User: What surface of the target does this binder cover? The target is a ChsH2 rubredoxin-like zinc ribbon domain-containing protein from Bacillota, possibly just one domain of it.

Target sequence: MENQNTIKTEDFWNPEHIVEKFWNGLAEGKVLARKCKECGAIEFPPHLACNECGYHETEWVELSGKGTLKSFVFTGILNARLELEDKGLKYVCGEVQLEEGPSINAVILGISKKKGREIEPKLPLPVKPVFYDMGRYTTLFFELDE

Starting minibinder: GDEELIEAFREAIDEIEKLDPEERKKGARELLRIATSLIDYFKKKSSKGDSDAMEVAFLLRRIQFELLYIYWQR

Co-folded model of the target and the binder:
């Protein structure tokens, strides 16, 4: 076995390994995040640089992808630079509270303006993950859990 | 304004994608730090009822995912 004498100052923070596992997870339908061993904070997507917790001892955790849609906005003119409109998708920009604690801003599929007006007074509502193939990579979207 | 911020990220992404892989990864990592900090900022504004801030945070999140992909490219 080769004796490794290469030393990295951030051995427990290896961005290439973190990013690779994160993307491979999404391609396999897994929501992988990093949990801080000191404070328990869960970061999704994982940070690639030192964050607020001080030391970088973290571990992989798999999240369920389940959560609730707390609020949303319809897309505005800024959204024209996204690939989603080229695909003809109906969606809103939502705030999703994941079961495990983090909240994220995400695409919520299947919500037209008409449906958005219908569901808005019923929020919060449950959502489930959609692992969507963008072609270059698989990303994480959500949809109402109906 | 907010449009100029999003356009600045898009332009910066176009520029770093022209770089050699090592410089591209360095550029993507720098942009990731900035985007992540701005996402936190706009999420806090959004939680106070600013719906424009929610759309900005959403777009920055999409940019963050794209930057993670650019970092991963060989």
């Amino acid at each position: 076995m080769e004796n490794q004498n290469t030393i990295k100052t951030e051995d427990f923070w290896n961005p290439e390994h973190i990013v690779e596992k994160f993307w491979n997870g999404l391609a396999e339908g897994k929501v992988l995040a990093r949990k801080c061993k000191e404070c328990g904070a869960i970061e999704f997507p994982p940070h690639l640089a030192c964050n607020e917790c001080g030391y970088h001892e973290t571990e992989w955790v798999e999240l369920s992808g389940k959560g609730t849609l707390k609020s949303f906005v319809f897309t505005g003119i800024l959204n024209a630079r996204l690939e989603l409109e080229d695909k003809g998708l109906k969606y809103v920009c939502g705030e999703v509270q994941l079961e495990e604690g983090p909240s994220i801003n995400a695409v919520i599929l299947g919500i037209s303006k008409k449906k958005g007006r219908e569901i808005e007074p019923k929020l919060p509502l449950p959502v489930k993950p959609v692992f969507y193939d963008m072609g270059r990579y698989t990303t994480l979207f959500f949809e109402l859990d109906e | 304004g907010d449009e100029e911020l999003i356009e600045a990220f898009r332009e910066a992404i176009d520029e770093i994608e022209k770089l050699d892989p090592e410089e591209r990864k360095k550029g993507a990592r720098e942009l990731l730090r900035i985007a992540t900090s701005l996402i936190d900022y706009f999420k806090k504004k959004s939680s106070k009822g600013d719906s424009d801030a929610m759309e900005v945070a959403f777009l920055l999140r999409r940019i963050q995912f794209e930057l993670l992909y650019i970092y991963w490219q060989r």

Reply: It covers a largely hydrophobic patch around target V19, F22, W23, P45 and L48, continuing across strands bearing V73, C93 and N105 to the loop at L78. The binder has three helices, and the third makes most of the contacts. All structures and binding effects here are predicted by computation, not measured. Each trial is compared with the reference, the best design so far.

User: What do M54H and R61Q, both in helix 3, do in the first trial?

Reply: Predicted binding is improved, and this becomes the reference. Like methionine, H54 lies against target F72 and V73, but it exchanges S71 for C93 and G94. Q61 hydrogen-bonds to the backbone of target N105, where arginine reached that of F44. Both may suit the strands better, though neither change is isolated.

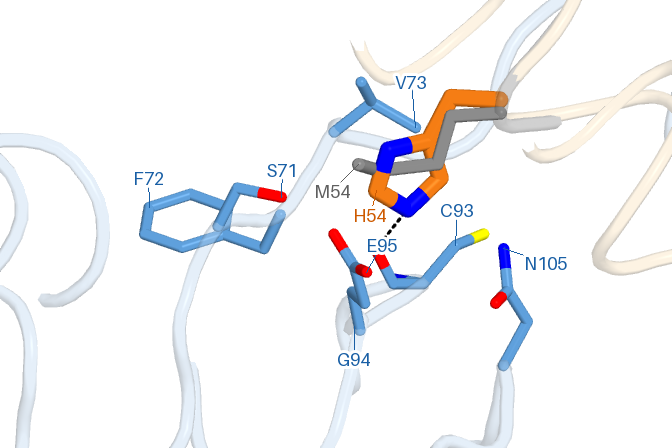
M54H near target F72, V73 and G94, with the old side chain gray, the new orange and target residues blue. Here and below, any dashes link polar atoms that lie close in one sampled model; a bond that most other predictions lack is treated as absent in the text.

User: Next, R10P in helix 1 with L32A in helix 2?

Reply: Predicted binding is greatly reduced, and the pose shifts. Position 10 moves from target R81 to I77 and L78, while A32 touches target L48. Proline lacks the backbone NH a helix needs, so it may distort the binder, but the alanine could also contribute.

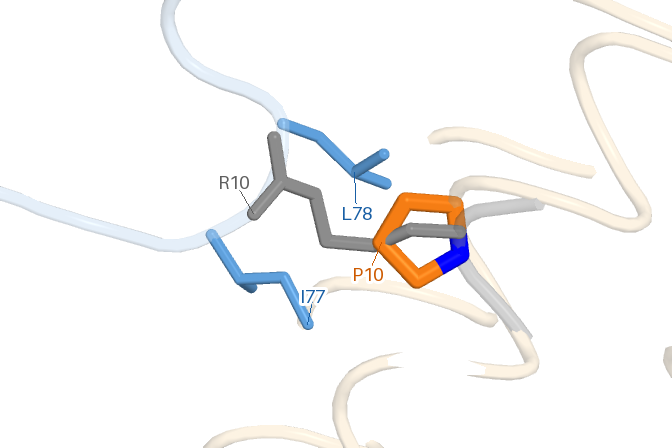
R10P beside target I77 and L78, with the old binder overlaid on the new pose.

User: And Y69G, in helix 3?

Reply: This change alone leaves predicted binding sharply reduced, with no reliable placement for the binder. The tyrosine rests against target W23, R136 and Y137. Glycine removes that ring and favors helices poorly, probably costing both contact and rigidity.

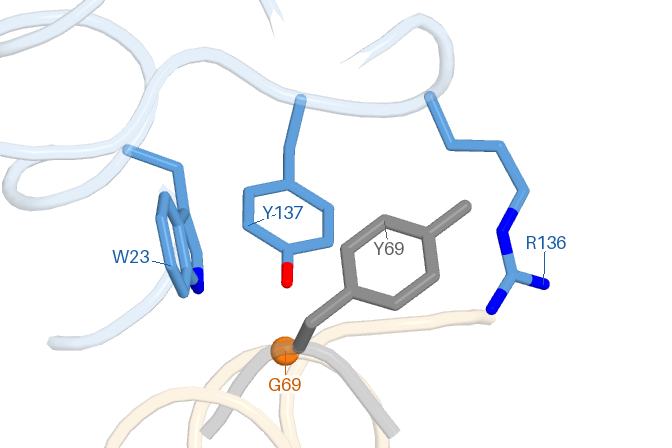
Y69G overlaid on the earlier pose, beside target W23, R136 and Y137.

User: What about K25L in helix 2 with R74Q at the binder's end?

Reply: Predicted binding is much reduced. Leucine gives up the salt bridge between K25 and target E16, while position 74 makes no lasting contact either way. The lost charge pair is a plausible cause, though untested alone.

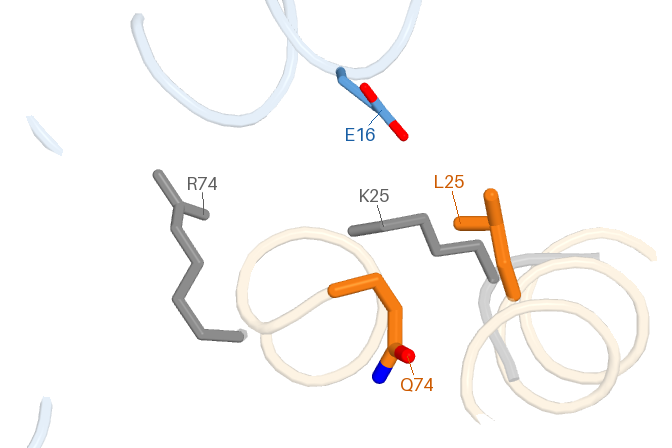
K25L and R74Q, shown with target E16.

User: How does K43E, in helix 2, fare?

Reply: Predicted binding is reduced. Lysine hydrogen-bonds to the side chain and backbone of target S103, whereas glutamate bonds to N105. Target E95 is nearby, so a negative charge may be unwelcome.

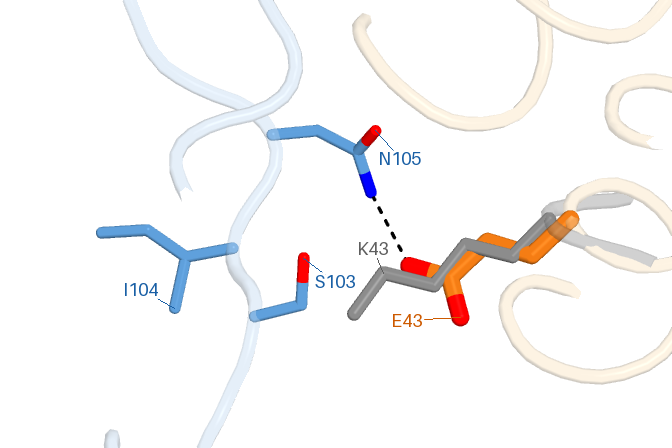
K43E beside target S103, I104 and N105.

User: What follows from A57L and Y69I in helix 3?

Reply: A large reduction in predicted binding, and the binder's position becomes uncertain. A57 only grazes target N105, so leucine may not fit. Isoleucine, like glycine, removes the ring lying against target W23 and Y137, which could be enough by itself.

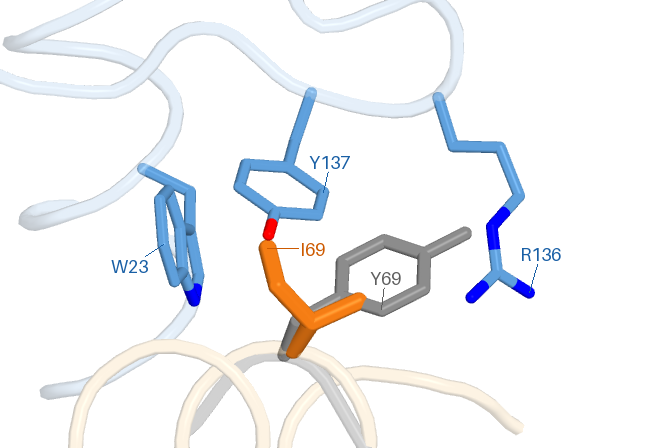
Y69I overlaid on the earlier pose, beside target W23, R136 and Y137.

User: What if position 43 takes arginine, K43R?

Reply: Predicted binding is improved, making this the new reference. Arginine lies along target E95 and S103 and hydrogen-bonds to N105. Glutamate also bonds to N105, so the advantage probably comes from a long, positive side chain beside acidic E95.

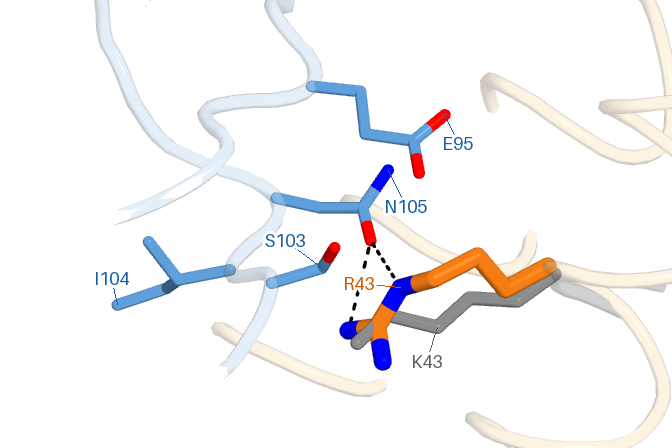
K43R among target E95, S103 and N105.

User: Now H54F with L68K, both in helix 3?

Reply: Predicted binding is severely reduced, and no trustworthy pose emerges. Phenylalanine cannot make the hydrogen bond that H54 now has with target S71. Lysine brings charge to where L68 nestles against target F22, W23 and P45. Either could be responsible.

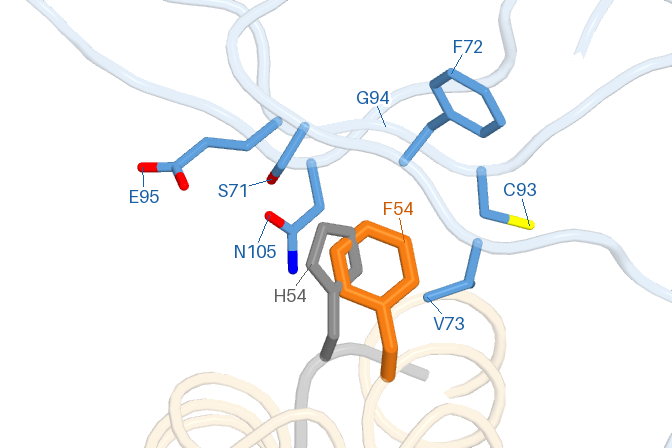
H54F near target S71, F72 and V73.

User: And the charge reversal E55K, in the same helix?

Reply: It leaves predicted binding greatly reduced. Glutamate accepts hydrogen bonds from the target loop at G76 and N79 and touches L78, whereas lysine reaches only V73. Its amine cannot accept those bonds, which likely loosens the hold on this loop.

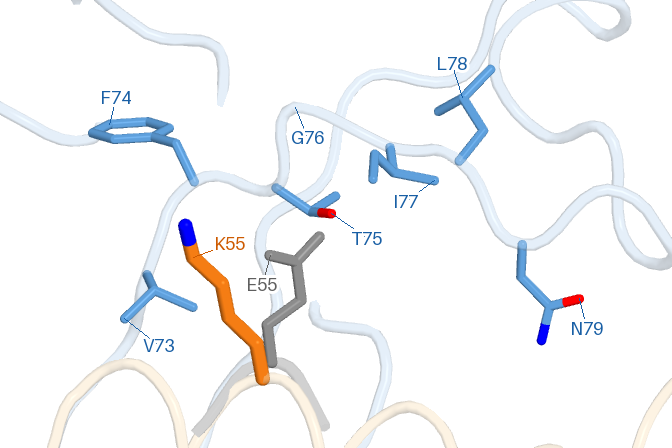
E55K beside target V73, G76, L78 and N79.

User: What does L59N do, a turn further along?

Reply: Predicted binding is essentially unchanged, so the reference stays. Asparagine keeps contact with target L78 but loses N79 and L82. Binder R62 also trades its hydrogen bond to target T139 for one to the N105 backbone. Leucine's full hydrophobic contact appears dispensable.

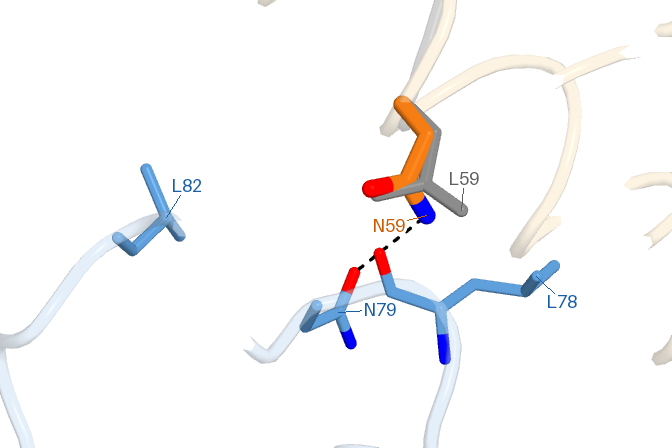
L59N near target L78, N79 and L82.

User: How about S47R in helix 2 and S51K in helix 3?

Reply: With these, predicted binding is improved, and both join the reference. S47 has no persistent target contact, but R47 forms a salt bridge with target E95 and a hydrogen bond with S103. K51 leans on target V73, which serine only brushes. The new charge pair is an appealing explanation, although the credit cannot be divided.

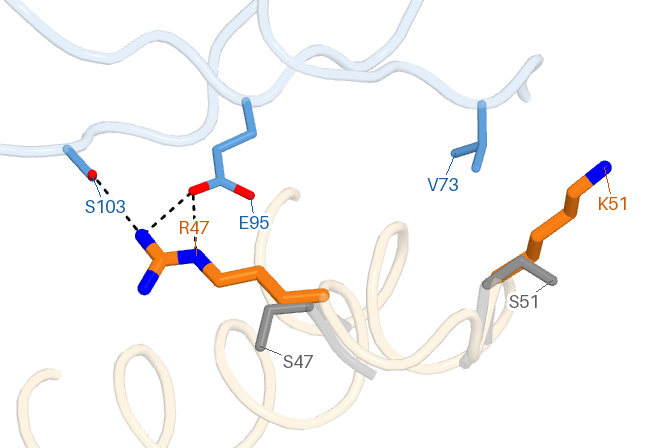
S47R and S51K with target V73, E95 and S103.

User: Then H54Y with Q61G, in helix 3?

Reply: Predicted binding is strongly reduced. Tyrosine still hydrogen-bonds to target S71 and adds backbone bonds there and at E95. Glycine, however, loses the contacts of Q61 with target I104 and N105 and may weaken the helix. The tyrosine's extra bonds do not rescue the pair.

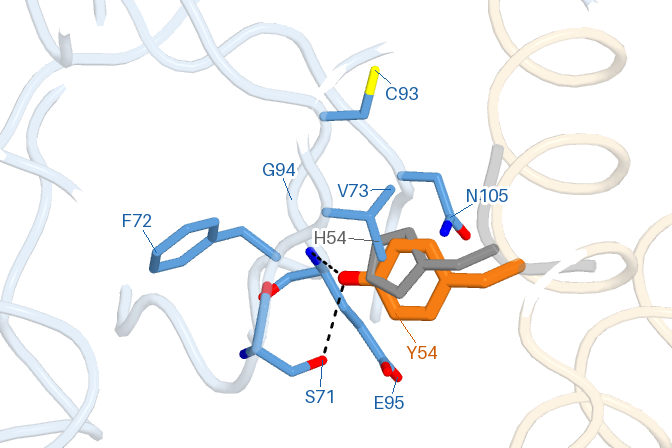
H54Y beside target S71, V73 and E95.

User: What happens with D2K in helix 1 and R43N in helix 2?

Reply: Predicted binding is reduced by a wide margin. Position 2 loses only a glancing touch on target L78. N43 keeps the bond to target N105 but no longer meets E95 or S103, and binder H54 loses its bond to target S71. This fits a preference for length and positive charge at 43, though D2K may contribute.

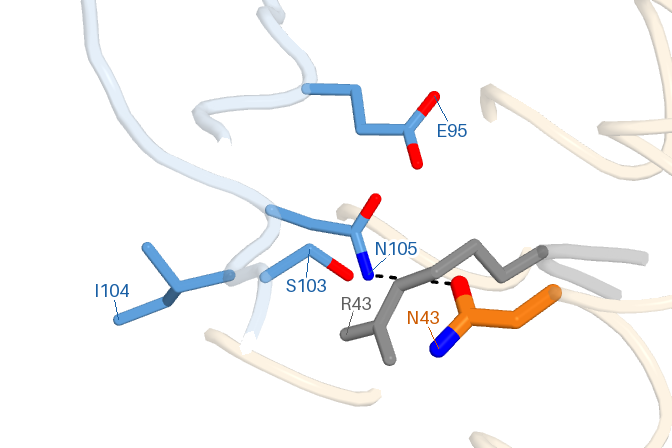
R43N among target E95, S103 and N105.

User: And L59I with L68F, in helix 3?

Reply: Here predicted binding is far reduced. I59 still touches target L78. F68 retains target V19, F22, W23 and P45, exchanging L48 for P46. These modest differences explain little. Since position 59 tolerates asparagine, an ill-fitting ring at 68 is a suspect, but isoleucine's branching could also matter.

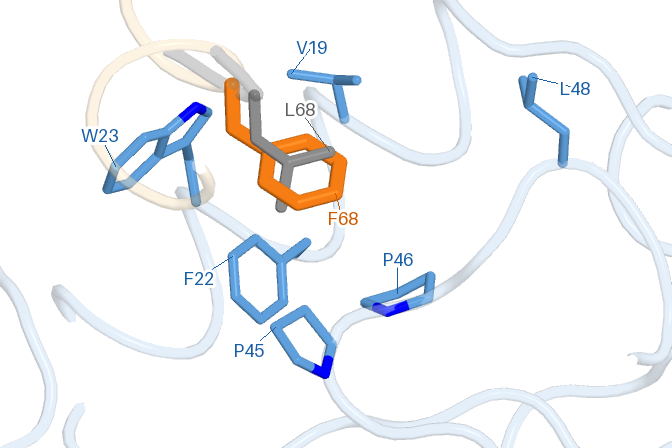
L68F among target V19, F22, W23, P45, P46 and L48.

User: What about L32F in helix 2 with A57Q in helix 3?

Reply: Predicted binding is greatly reduced. F32 adds target H47 to its L48 contact, and Q57 presses against target N105. Meanwhile binder R43 loses target E95, S103 and N105, suggesting that the added bulk displaces a useful side chain.

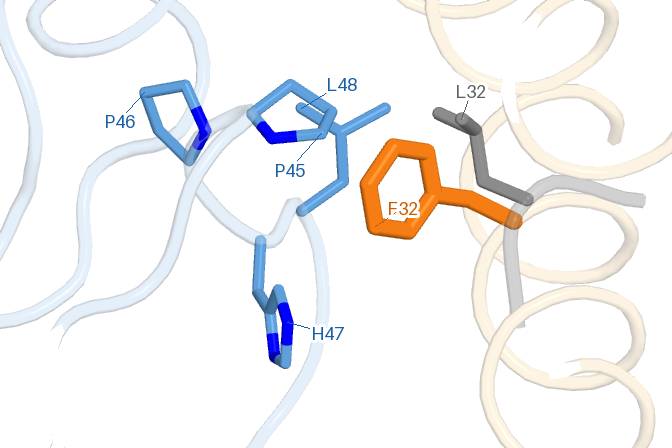
L32F beside target H47 and L48.

User: How do R47H in helix 2 and H54W in helix 3 compare?

Reply: They leave predicted binding much reduced. H47 hydrogen-bonds to target E95, but the salt bridge and the S103 bond disappear. W54 gains target C93 while losing S71 and F72. Both give up polar interactions, so either may be costly.

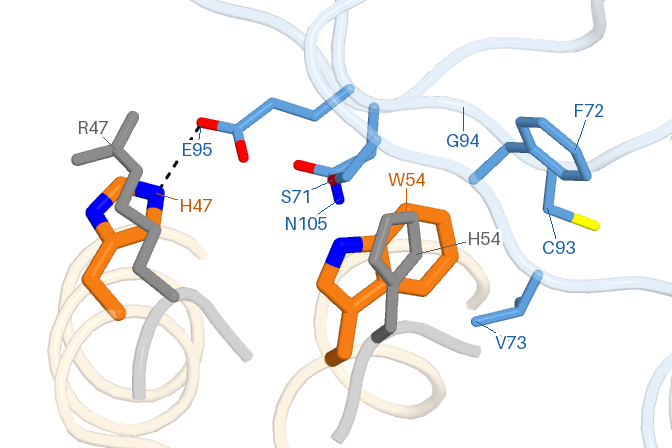
H54W and R47H with target S71, V73, C93 and E95.

User: Next, K25E in helix 2 and R62H in helix 3?

Reply: Predicted binding is sharply reduced. E25 puts like charge beside target E16, replacing a salt bridge, although binder R74 now forms one there. H62 touches target L82 but lacks arginine's hydrogen bond to T139. Repulsion may contribute, and both trials that remove K25 fare poorly, each with a second change.

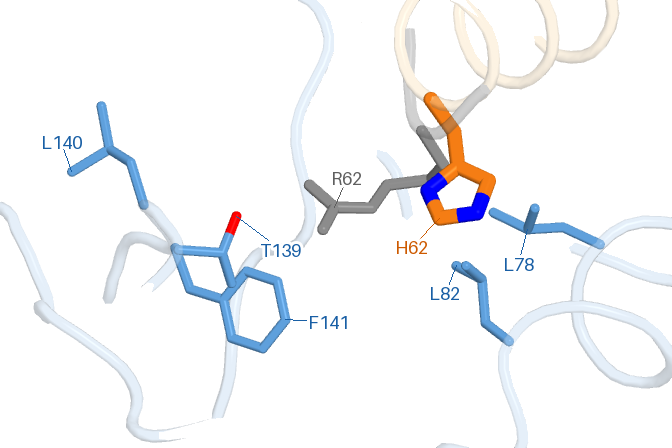
R62H near target L82, T139 and F141.

User: And R33M, in helix 2?

Reply: Predicted binding is about unchanged, and the reference is kept. Methionine settles against target A49, which arginine only skims. This position seems peripheral, needing neither the charge nor the closer contact.

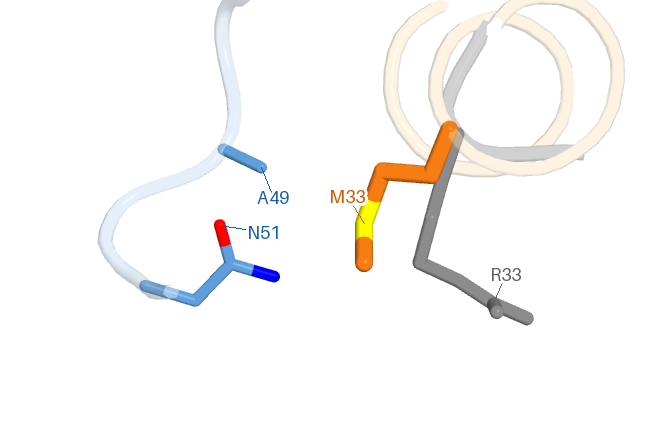
R33M near target A49 and N51.

User: What do V56A and F58R do in helix 3?

Reply: Predicted binding is heavily reduced, with no dependable pose. V56 makes only marginal contact with target L78, whereas F58 sits against target C93, N105, A106 and V107. Putting charge into that mostly nonpolar site is the likelier cause, though the changes are not separated.

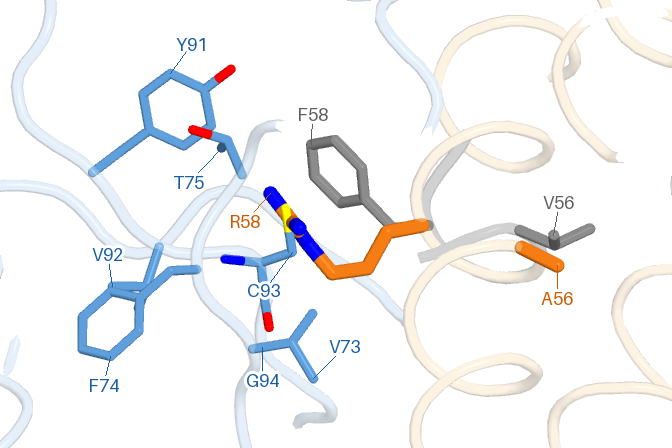
F58R and V56A overlaid on the earlier pose, near target V73, Y91 and C93.

User: Which design is best overall?

Reply: The one carrying K43R, S47R, S51K, M54H and R61Q. Its predicted binding is greatly improved over the start, and its interface is modelled with confidence.

Final sequence: GDEELIEAFREAIDEIEKLDPEERKKGARELLRIATSLIDYFRKKSRKGDKDAHEVAFLLQRIQFELLYIYWQR

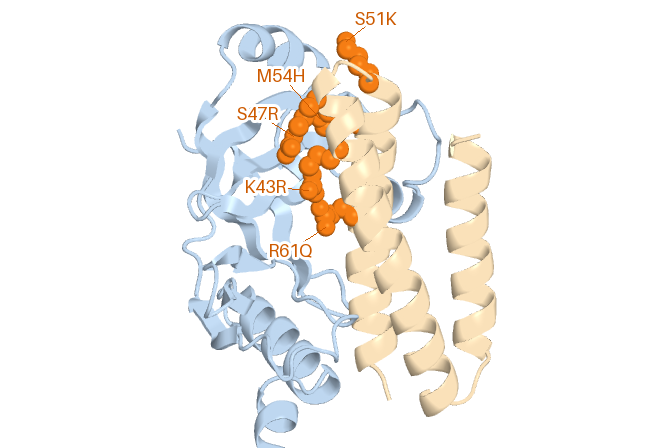
The final complex, with the target pale blue, the binder pale orange and side chains differing from the start as orange spheres.

User: So what does this target want from a binder?

Reply: The predictions favor a hydrophobic face on helix 3, with binder F65, L68, Y69, Y71 and W72 covering the target patch around V19 and W23, and F58 against target C93 and V107. Of these, only Y69 is tested alone.

Around that face, they favor long, positive side chains at binder 43 and 47 beside target E95, and a hydrogen-bond acceptor such as E55 at the target G76 loop. Paired changes also point to binder H54 at target S71, Q61 at the target N105 backbone, K51 on target V73 and K25 opposite target E16. Binder positions 33 and 59 show some tolerance.

The predictions argue against negative charge at binder 43, positive charge at 55 and losing the ring at 69. More tentatively, avoid charge at 58 or 68, larger rings at 54, extra bulk at 57, and proline or glycine within the helices.